# Tuning a nanobody against a lipoprotein

The site on this lipoprotein poses a problem of mixed chemistry. Its strands and helices present aromatic and aliphatic side chains, with charged and polar groups close by. A binder has to match an uneven, partly oily surface while paying for any water it strips from those polar neighbours.

The target sequence is: MTQHLMTPVKVNAITAMAMAFALTCQAQTPEKSPEPSVDRMPVKDARVLMVMALQAPDGQAHGTLTGESADAISQRFKANTPISIDVTTDKRYRQPGCSRLKVTFWQDGVWLPGAQAPRKQSIEFGINYCLDGMPPKSLQ

The starting binder is a nanobody of 116 residues: QLQLVESGGGLVQAGGSMRLSCAASGTIGFYVVGWHRQAPGKQRELVAKIIFDITDYDDSVKGRFTISRDNTKNTVYLQMNSLKVEDTAVYYCAAAYGGSSDYEYWGQGTQVTVSS

Every structure and binding effect described here comes from computation, and none has been measured.

In the starting model, the binder's first recognition loop, CDR1, lays F30 against target residues including F77, F105 and W106. From CDR2, binder I51 meets target I123 and F125, binder F52 meets target L65, I73 and F105, and binder I54 sits among target A46, M50, V103, F105 and F125. Each variant is made from the working design, meaning the best one so far, and is compared with it.

Variant 1. Adding Y97D to the binder should make binding much tighter. In CDR3, the tyrosine hydrogen bonds to target Q121, whereas the aspartate only grazes target K10. Elsewhere, binder T72 and N74 come to rest against target E68 and R76, respectively. Removing the ring may let the nanobody settle differently, but the local contacts do not explain so large a gain. Y97D enters the working design.

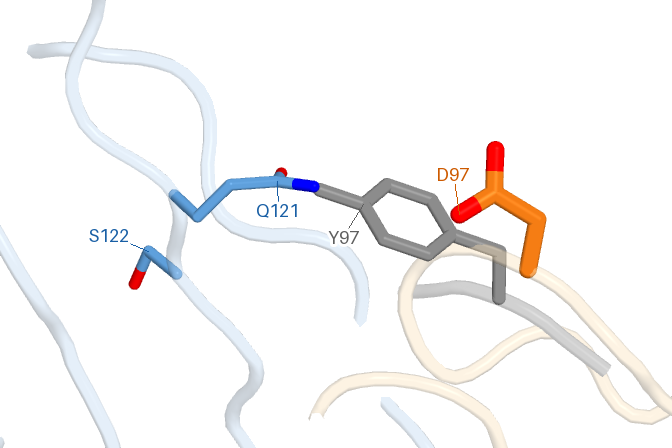
The Y97D swap near target Q121 and S122, with the old side chain in gray, the new one in orange and target residues in blue. Dashes in these pictures mark polar contacts in a single prediction; the text counts only contacts that most of the models share.

Variant 2. With V32I/A96T/G98A, the binder is predicted to hold the target more avidly. In CDR1, V32 touches target P8, while the longer I32 lies against target I123 and F125, a plausible hydrophobic match. In CDR3, T96 only brushes target I123, and A98 lacks even the faint contacts of the glycine. Binder K49, I51 and D56 also gain contacts with the target's strands. The isoleucine is a tempting explanation, but no swap is tested alone, and all three are carried forward.

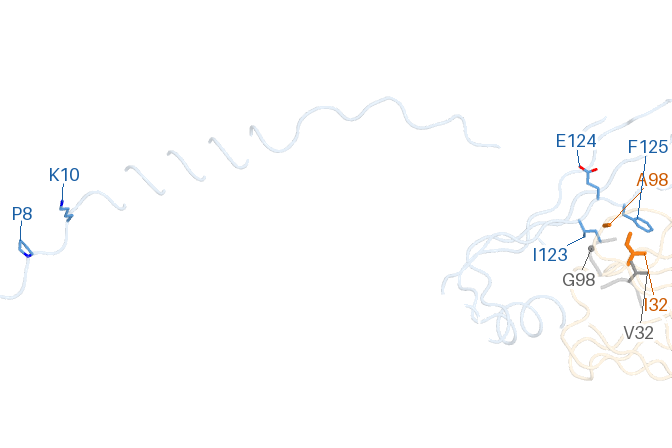
V32I and G98A, shown with target P8, K10, I123, E124 and F125.

Variant 3. The binder bearing D53S is expected to stick about as well as the working design. D53, in CDR2, holds its negative charge close to target D45. Serine removes that pairing and hydrogen bonds to both D45 and the backbone of target A46. The chemistry looks attractive, but such bonds may simply replace ones made with water. The working design stays as it is.

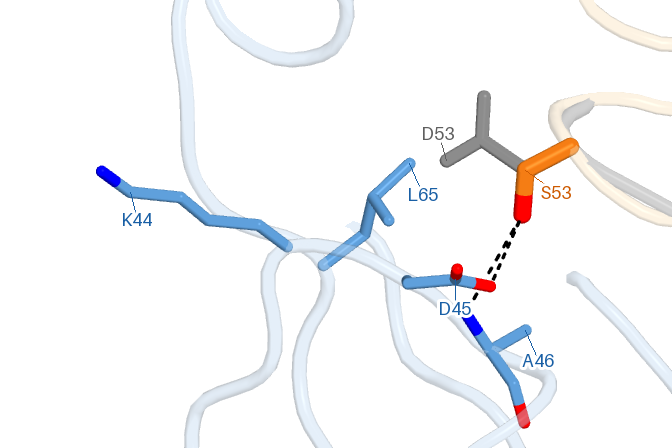
D53S beside target K44, D45, A46 and L65.

Variant 4. Predicted affinity for the F30M/D56T variant drops sharply. Binder F30 spreads across target F77, F105, W106, Q107, Q121 and S122, and methionine keeps only F77, W106 and Q121. In CDR2, T56 loses the aspartate's contact with target I127, and binder K49, I54 and K62 also lose contacts. A flexible chain is probably a poor substitute for a broad, flat ring here, though either swap could contribute. Neither is kept.

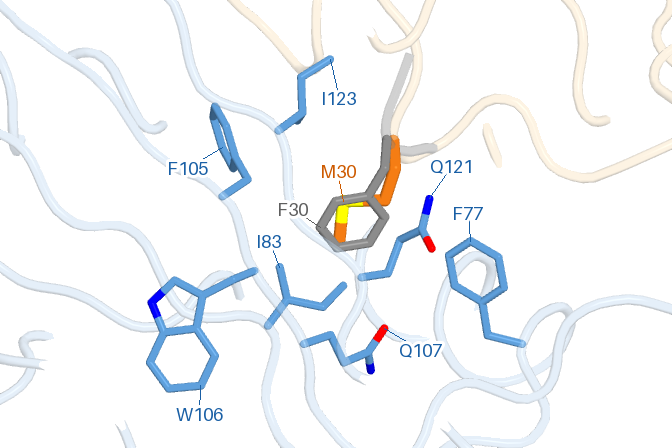
F30M among target residues including F77, F105, W106 and Q121.

Variant 5. Versus the working design, I51L/D53S is predicted to bind better. Leucine touches the same target residues as isoleucine, F105, I123 and F125, and serine again bonds to target D45 and A46. Binder F30 loses touch with target F77. Since D53S alone makes no clear difference, the gain seems to come from leucine's shape or from the two swaps acting together. Both join the working design.

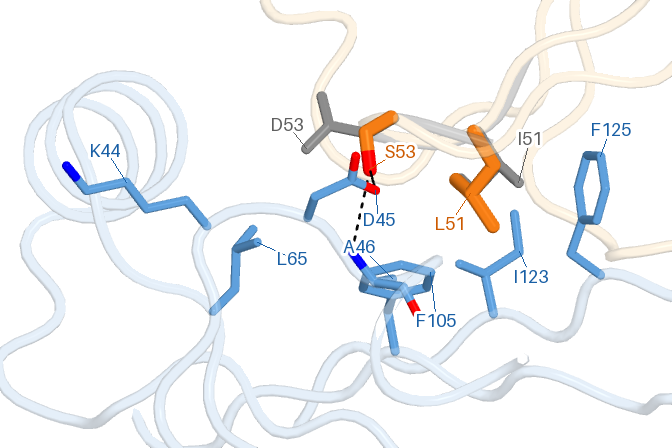
I51L and D53S, with target residues including D45, A46, F105, I123 and F125.

Variant 6. Adding D97E/G99M is expected to make binding much weaker. The original CDR3 residues hardly reach the target. E97 now forms a salt bridge with target R76, and M99 lies against a patch that includes target I73, F77, F105 and W106. However, the nanobody shifts position, and its F30 loses target F105 and W106. The methionine appears to compete for a surface that CDR1 already covers, so its new contacts may come at a high price. Both swaps are dropped.

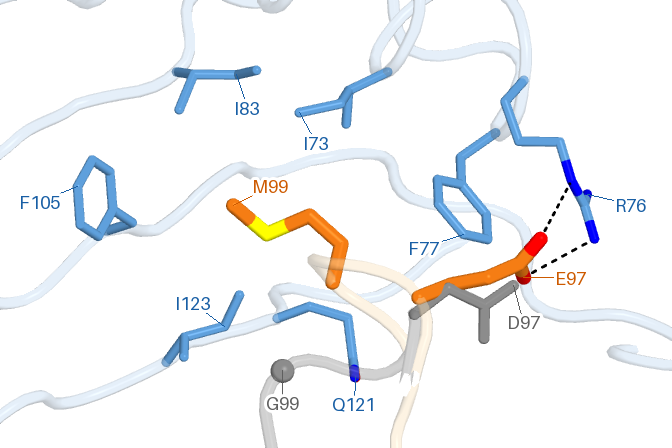
D97E and G99M near target R76, F77, F105 and Q121, with the old binder laid onto the new pose.

Variant 7. With Y31W/L51I/F52W, the binder is predicted to bind far less avidly. Beforehand, binder Y31 skims target I123, binder L51 sits on the target's strands, and binder F52 nestles among target L65, I73, I83 and F105. Afterwards, the nanobody cannot be placed reliably, so there are no new contacts to interpret. Two bulky tryptophans may be hard to accommodate, but that is a guess. The working design is unchanged.

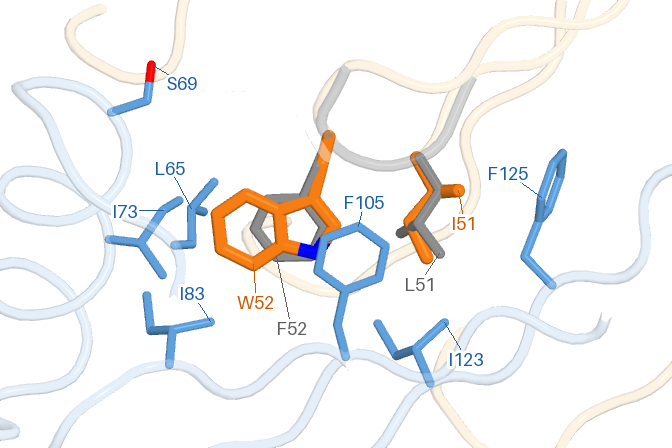
F52W and L51I, with target residues including L65, I73, F105 and F125.

Variant 8. The binder bearing I32L/S53Y is modelled as sticking much worse than the working design. L32 retains contact with target I123 and F125. Y53 gives up the serine's hydrogen bonds to target D45 and A46 for one to target S69, and binder K49 ends up near the similarly positive target R100. The large ring may suit this spot poorly, although leucine's different branching could also matter. Neither swap is retained.

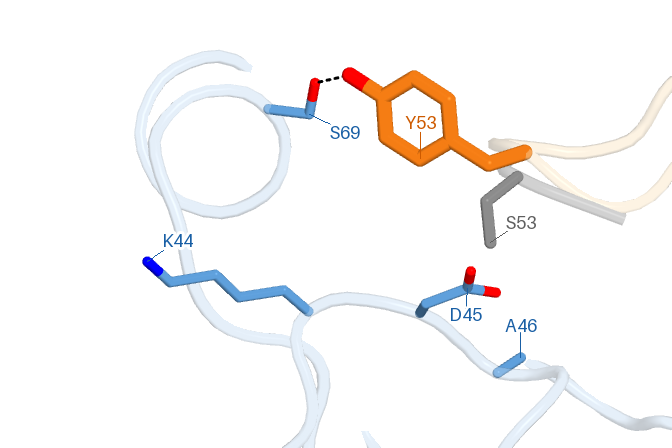
S53Y alongside target K44, D45, A46 and S69.

Variant 9. Predicted affinity for the Y31W/G99T variant goes down. Binder position 31 only grazes target I123 with either ring, while T99 makes firmer contact with target E124 than the glycine does. These contacts do not account for the loss. Glycine allows backbone shapes that other residues resist, and CDR3 may need that freedom, which would also fit variant 6. The pair is set aside.

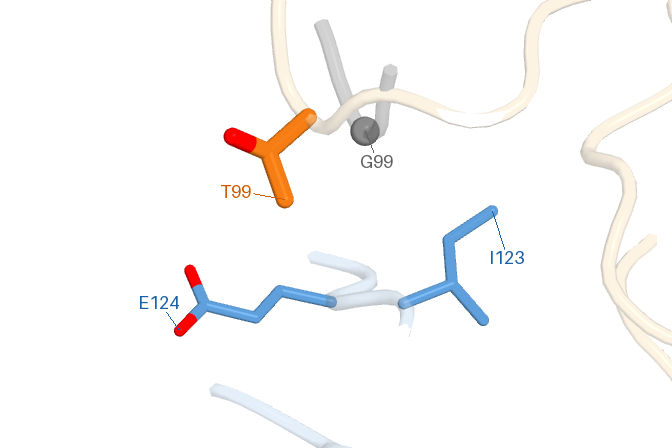
G99T next to target I123 and E124.

Variant 10. Versus the working design, K49L/S53K is computed to bind far worse. In CDR2, K49 lies against target F125, whereas L49 meets target M6. K53 loses the serine's hydrogen bonds and merely brushes target K44, D45 and R47. Any attraction to D45 may be offset by those two positive neighbours. The nanobody also moves, and its I32, I54 and D56 each lose a contact with the strands. Neither swap goes forward.

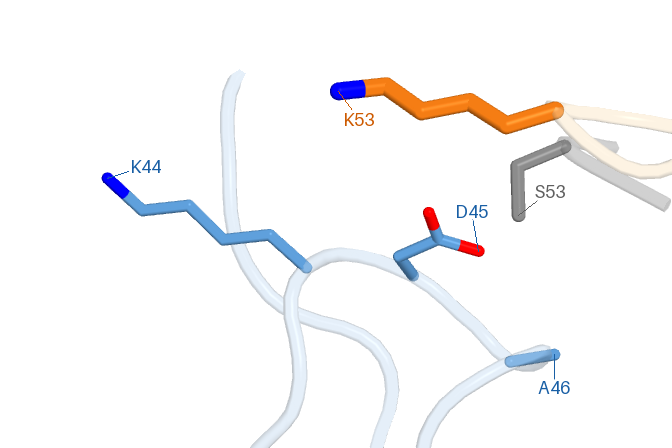
S53K near target K44, D45 and A46.

Variant 11. Adding I32D/S53E should weaken binding, according to the prediction. D32 still touches target F125 but loses target I123, and it places a charge against a hydrophobic surface. E53 replaces the serine's hydrogen bonds with a negative charge beside target D45. The first swap probably pays for shedding water and the second for repulsion, though their shares cannot be separated. Both are discarded.

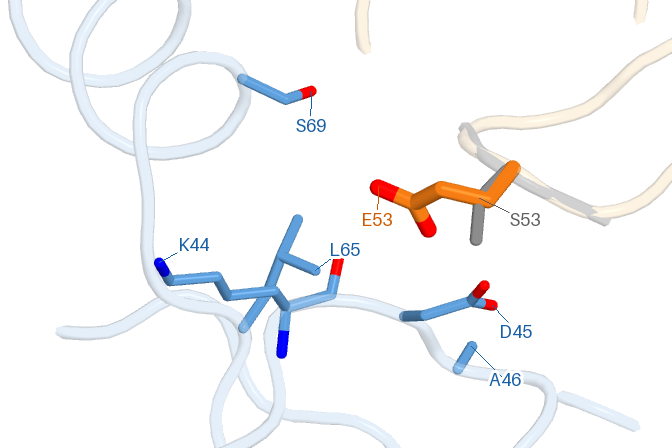
S53E with target K44, D45, A46, L65 and S69.

Variant 12. With Y31V/F52M, the binder is expected to hold the target less avidly. V31, like the tyrosine, scarcely reaches target I123. M52 keeps target I73 and F105 but loses L65 and I83, suggesting that it fills this hydrophobic pocket less completely than phenylalanine. Binder G99 gains a backbone hydrogen bond with target S122, while binder K49 approaches target R100. The working design keeps Y31 and F52.

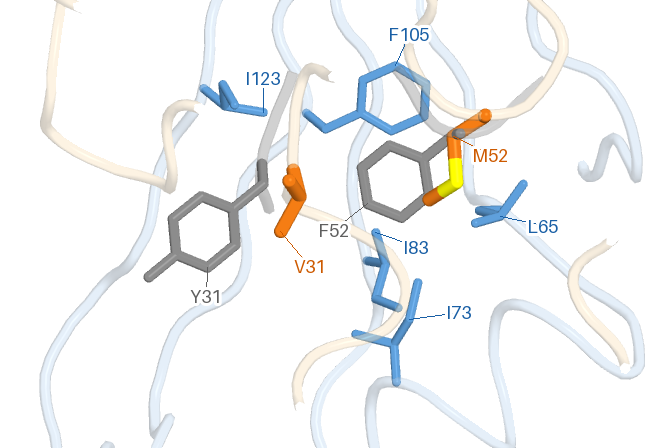
F52M and Y31V, with target L65, I73, I83, F105 and I123.

Variant 13. The binder bearing I32V/I54S is predicted to stick far worse than the working design. Binder I32 normally covers target I123 and F125, and binder I54 sits among target A46, M50, V103, F105 and F125. The variant yields no trustworthy arrangement of the complex. Both swaps remove hydrophobic bulk, and a small polar serine in such oily surroundings is the likelier problem, although it is not tested alone. Both isoleucines stay.

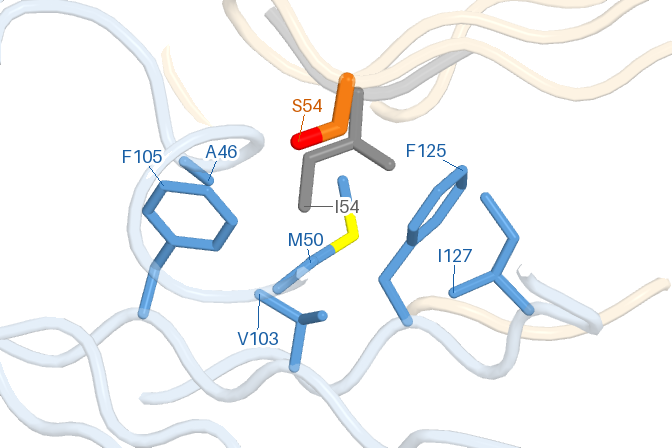
I54S among target A46, M50, V103, F105, F125 and I127.

Variant 14. Predicted affinity for the T27Y/F52W variant falls. In CDR1, T27 touches target R76 and F77, while the tyrosine keeps R76 and trades F77 for target I73. W52 reaches the same target residues as phenylalanine, so its extra bulk finds no new partner and may crowd the pocket. Binder K49 again sits close to target R100. The swaps are not adopted.

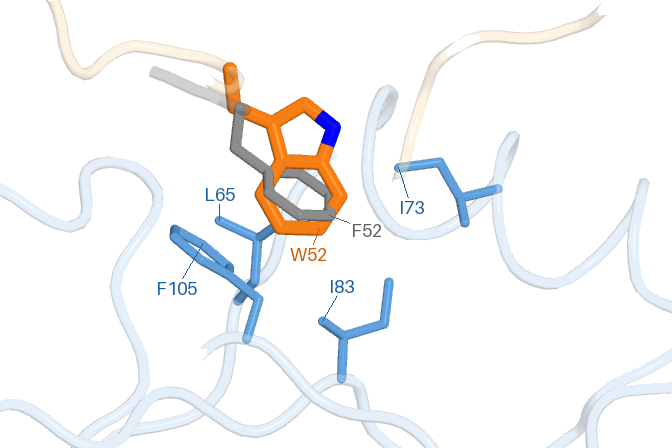
F52W against target L65, I73, I83 and F105.

Variant 15. Versus the working design, F52Y/D97F is predicted to bind much worse. Y52 loses target I83 and brings a hydroxyl to a hydrophobic pocket, with no hydrogen bond to the target in return. Binder D97 only skims target I123, whereas F97 rests on target Q121, the partner of the original tyrosine. Restoring a ring there may undo the benefit of variant 1, so either swap could be costly. Neither is kept.

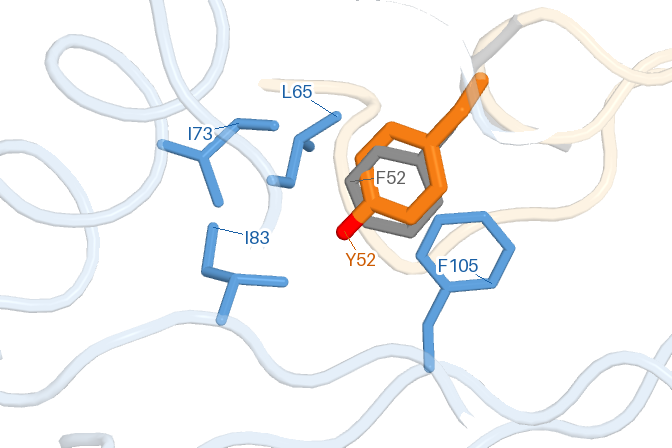
F52Y amid target L65, I73, I83 and F105.

Variant 16. Adding F30M/D56Y is expected to loosen binding. M30 holds on to target F105, Q121 and I123 but loses I73, W106, Q107 and S122. Binder D56 lies against target F125 and I127, while the larger tyrosine only grazes F125. As in variant 4, methionine covers less of the target than the ring does, but position 56 changes both times, so the cause remains uncertain. The working design stands.

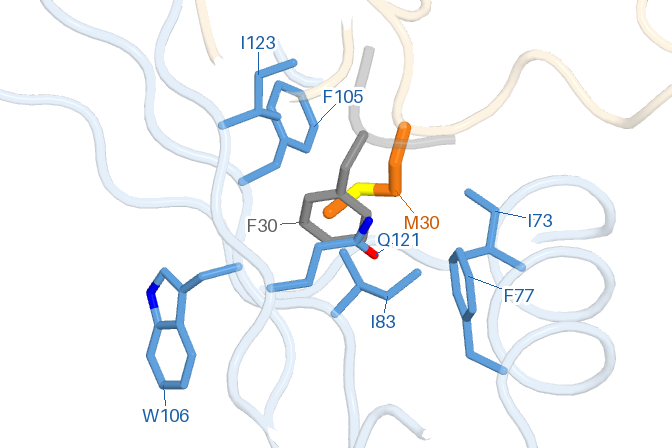
F30M with target residues including I73, F77, F105, W106 and I123.

Variant 17. With G29I/L51V, the binder is predicted to bind more avidly. In CDR1, G29 hardly reaches target I73, whereas isoleucine rests against both I73 and F77 on the target's helix. The smaller V51 preserves the leucine's contacts with target F105, I123 and F125. Binder F30 regains target F77, and binder N71 adds a backbone hydrogen bond to target R76. The gain comes even though binder S53 loses its bond to target D45 and binder K49 nears target R100. Extra hydrophobic cover on the helix is a plausible reason, but neither swap is isolated. Both are carried forward.

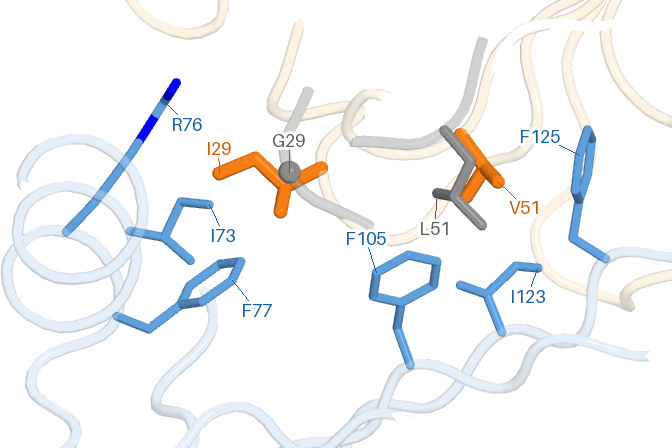
G29I and L51V, with target I73, R76, F77, F105, I123 and F125.

The best design overall is variant 17, which carries G29I/V32I/I51V/D53S/A96T/Y97D/G98A relative to the start. It is predicted to bind far better than the starting nanobody, and its interface is modelled with confidence.

Its sequence is: QLQLVESGGGLVQAGGSMRLSCAASGTIIFYIVGWHRQAPGKQRELVAKIVFSITDYDDSVKGRFTISRDNTKNTVYLQMNSLKVEDTAVYYCAATDAGSSDYEYWGQGTQVTVSS

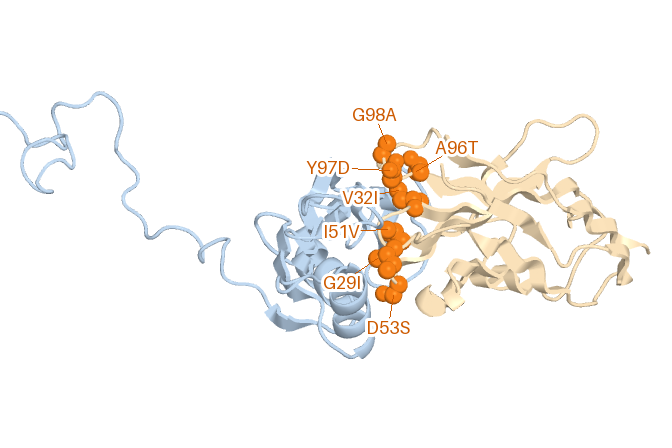
The whole final complex, with the target in pale blue, the binder in pale orange and side chains that differ from the start as orange spheres.

For this target, the predictions favor a hydrophobic face built from CDR1 and CDR2. Binder F30 supplies a broad ring against target F77, F105 and W106, and binder I29 extends the cover over target I73 and F77. Branched aliphatic side chains at binder positions 32, 51 and 54 cover the strands around target F125. Position 51 looks adaptable, since isoleucine, leucine and valine all reach the same partners. At binder position 52, phenylalanine is favored for the pocket of target L65, I73, I83 and F105. Every variant with methionine, tyrosine or tryptophan there fares worse, though each also carries other swaps.

Around that core, the favored binder keeps a small serine at 53, aspartate at 56 against target I127, and glycine at 99. Aspartate in place of tyrosine at 97 gives the one large predicted gain traceable to a single swap, despite making little contact. The predictions argue against polar or charged residues at binder positions 32 and 54, long or bulky ones at 53, an aromatic ring at 97, and CDR3 side chains that compete with F30 for its place on the target.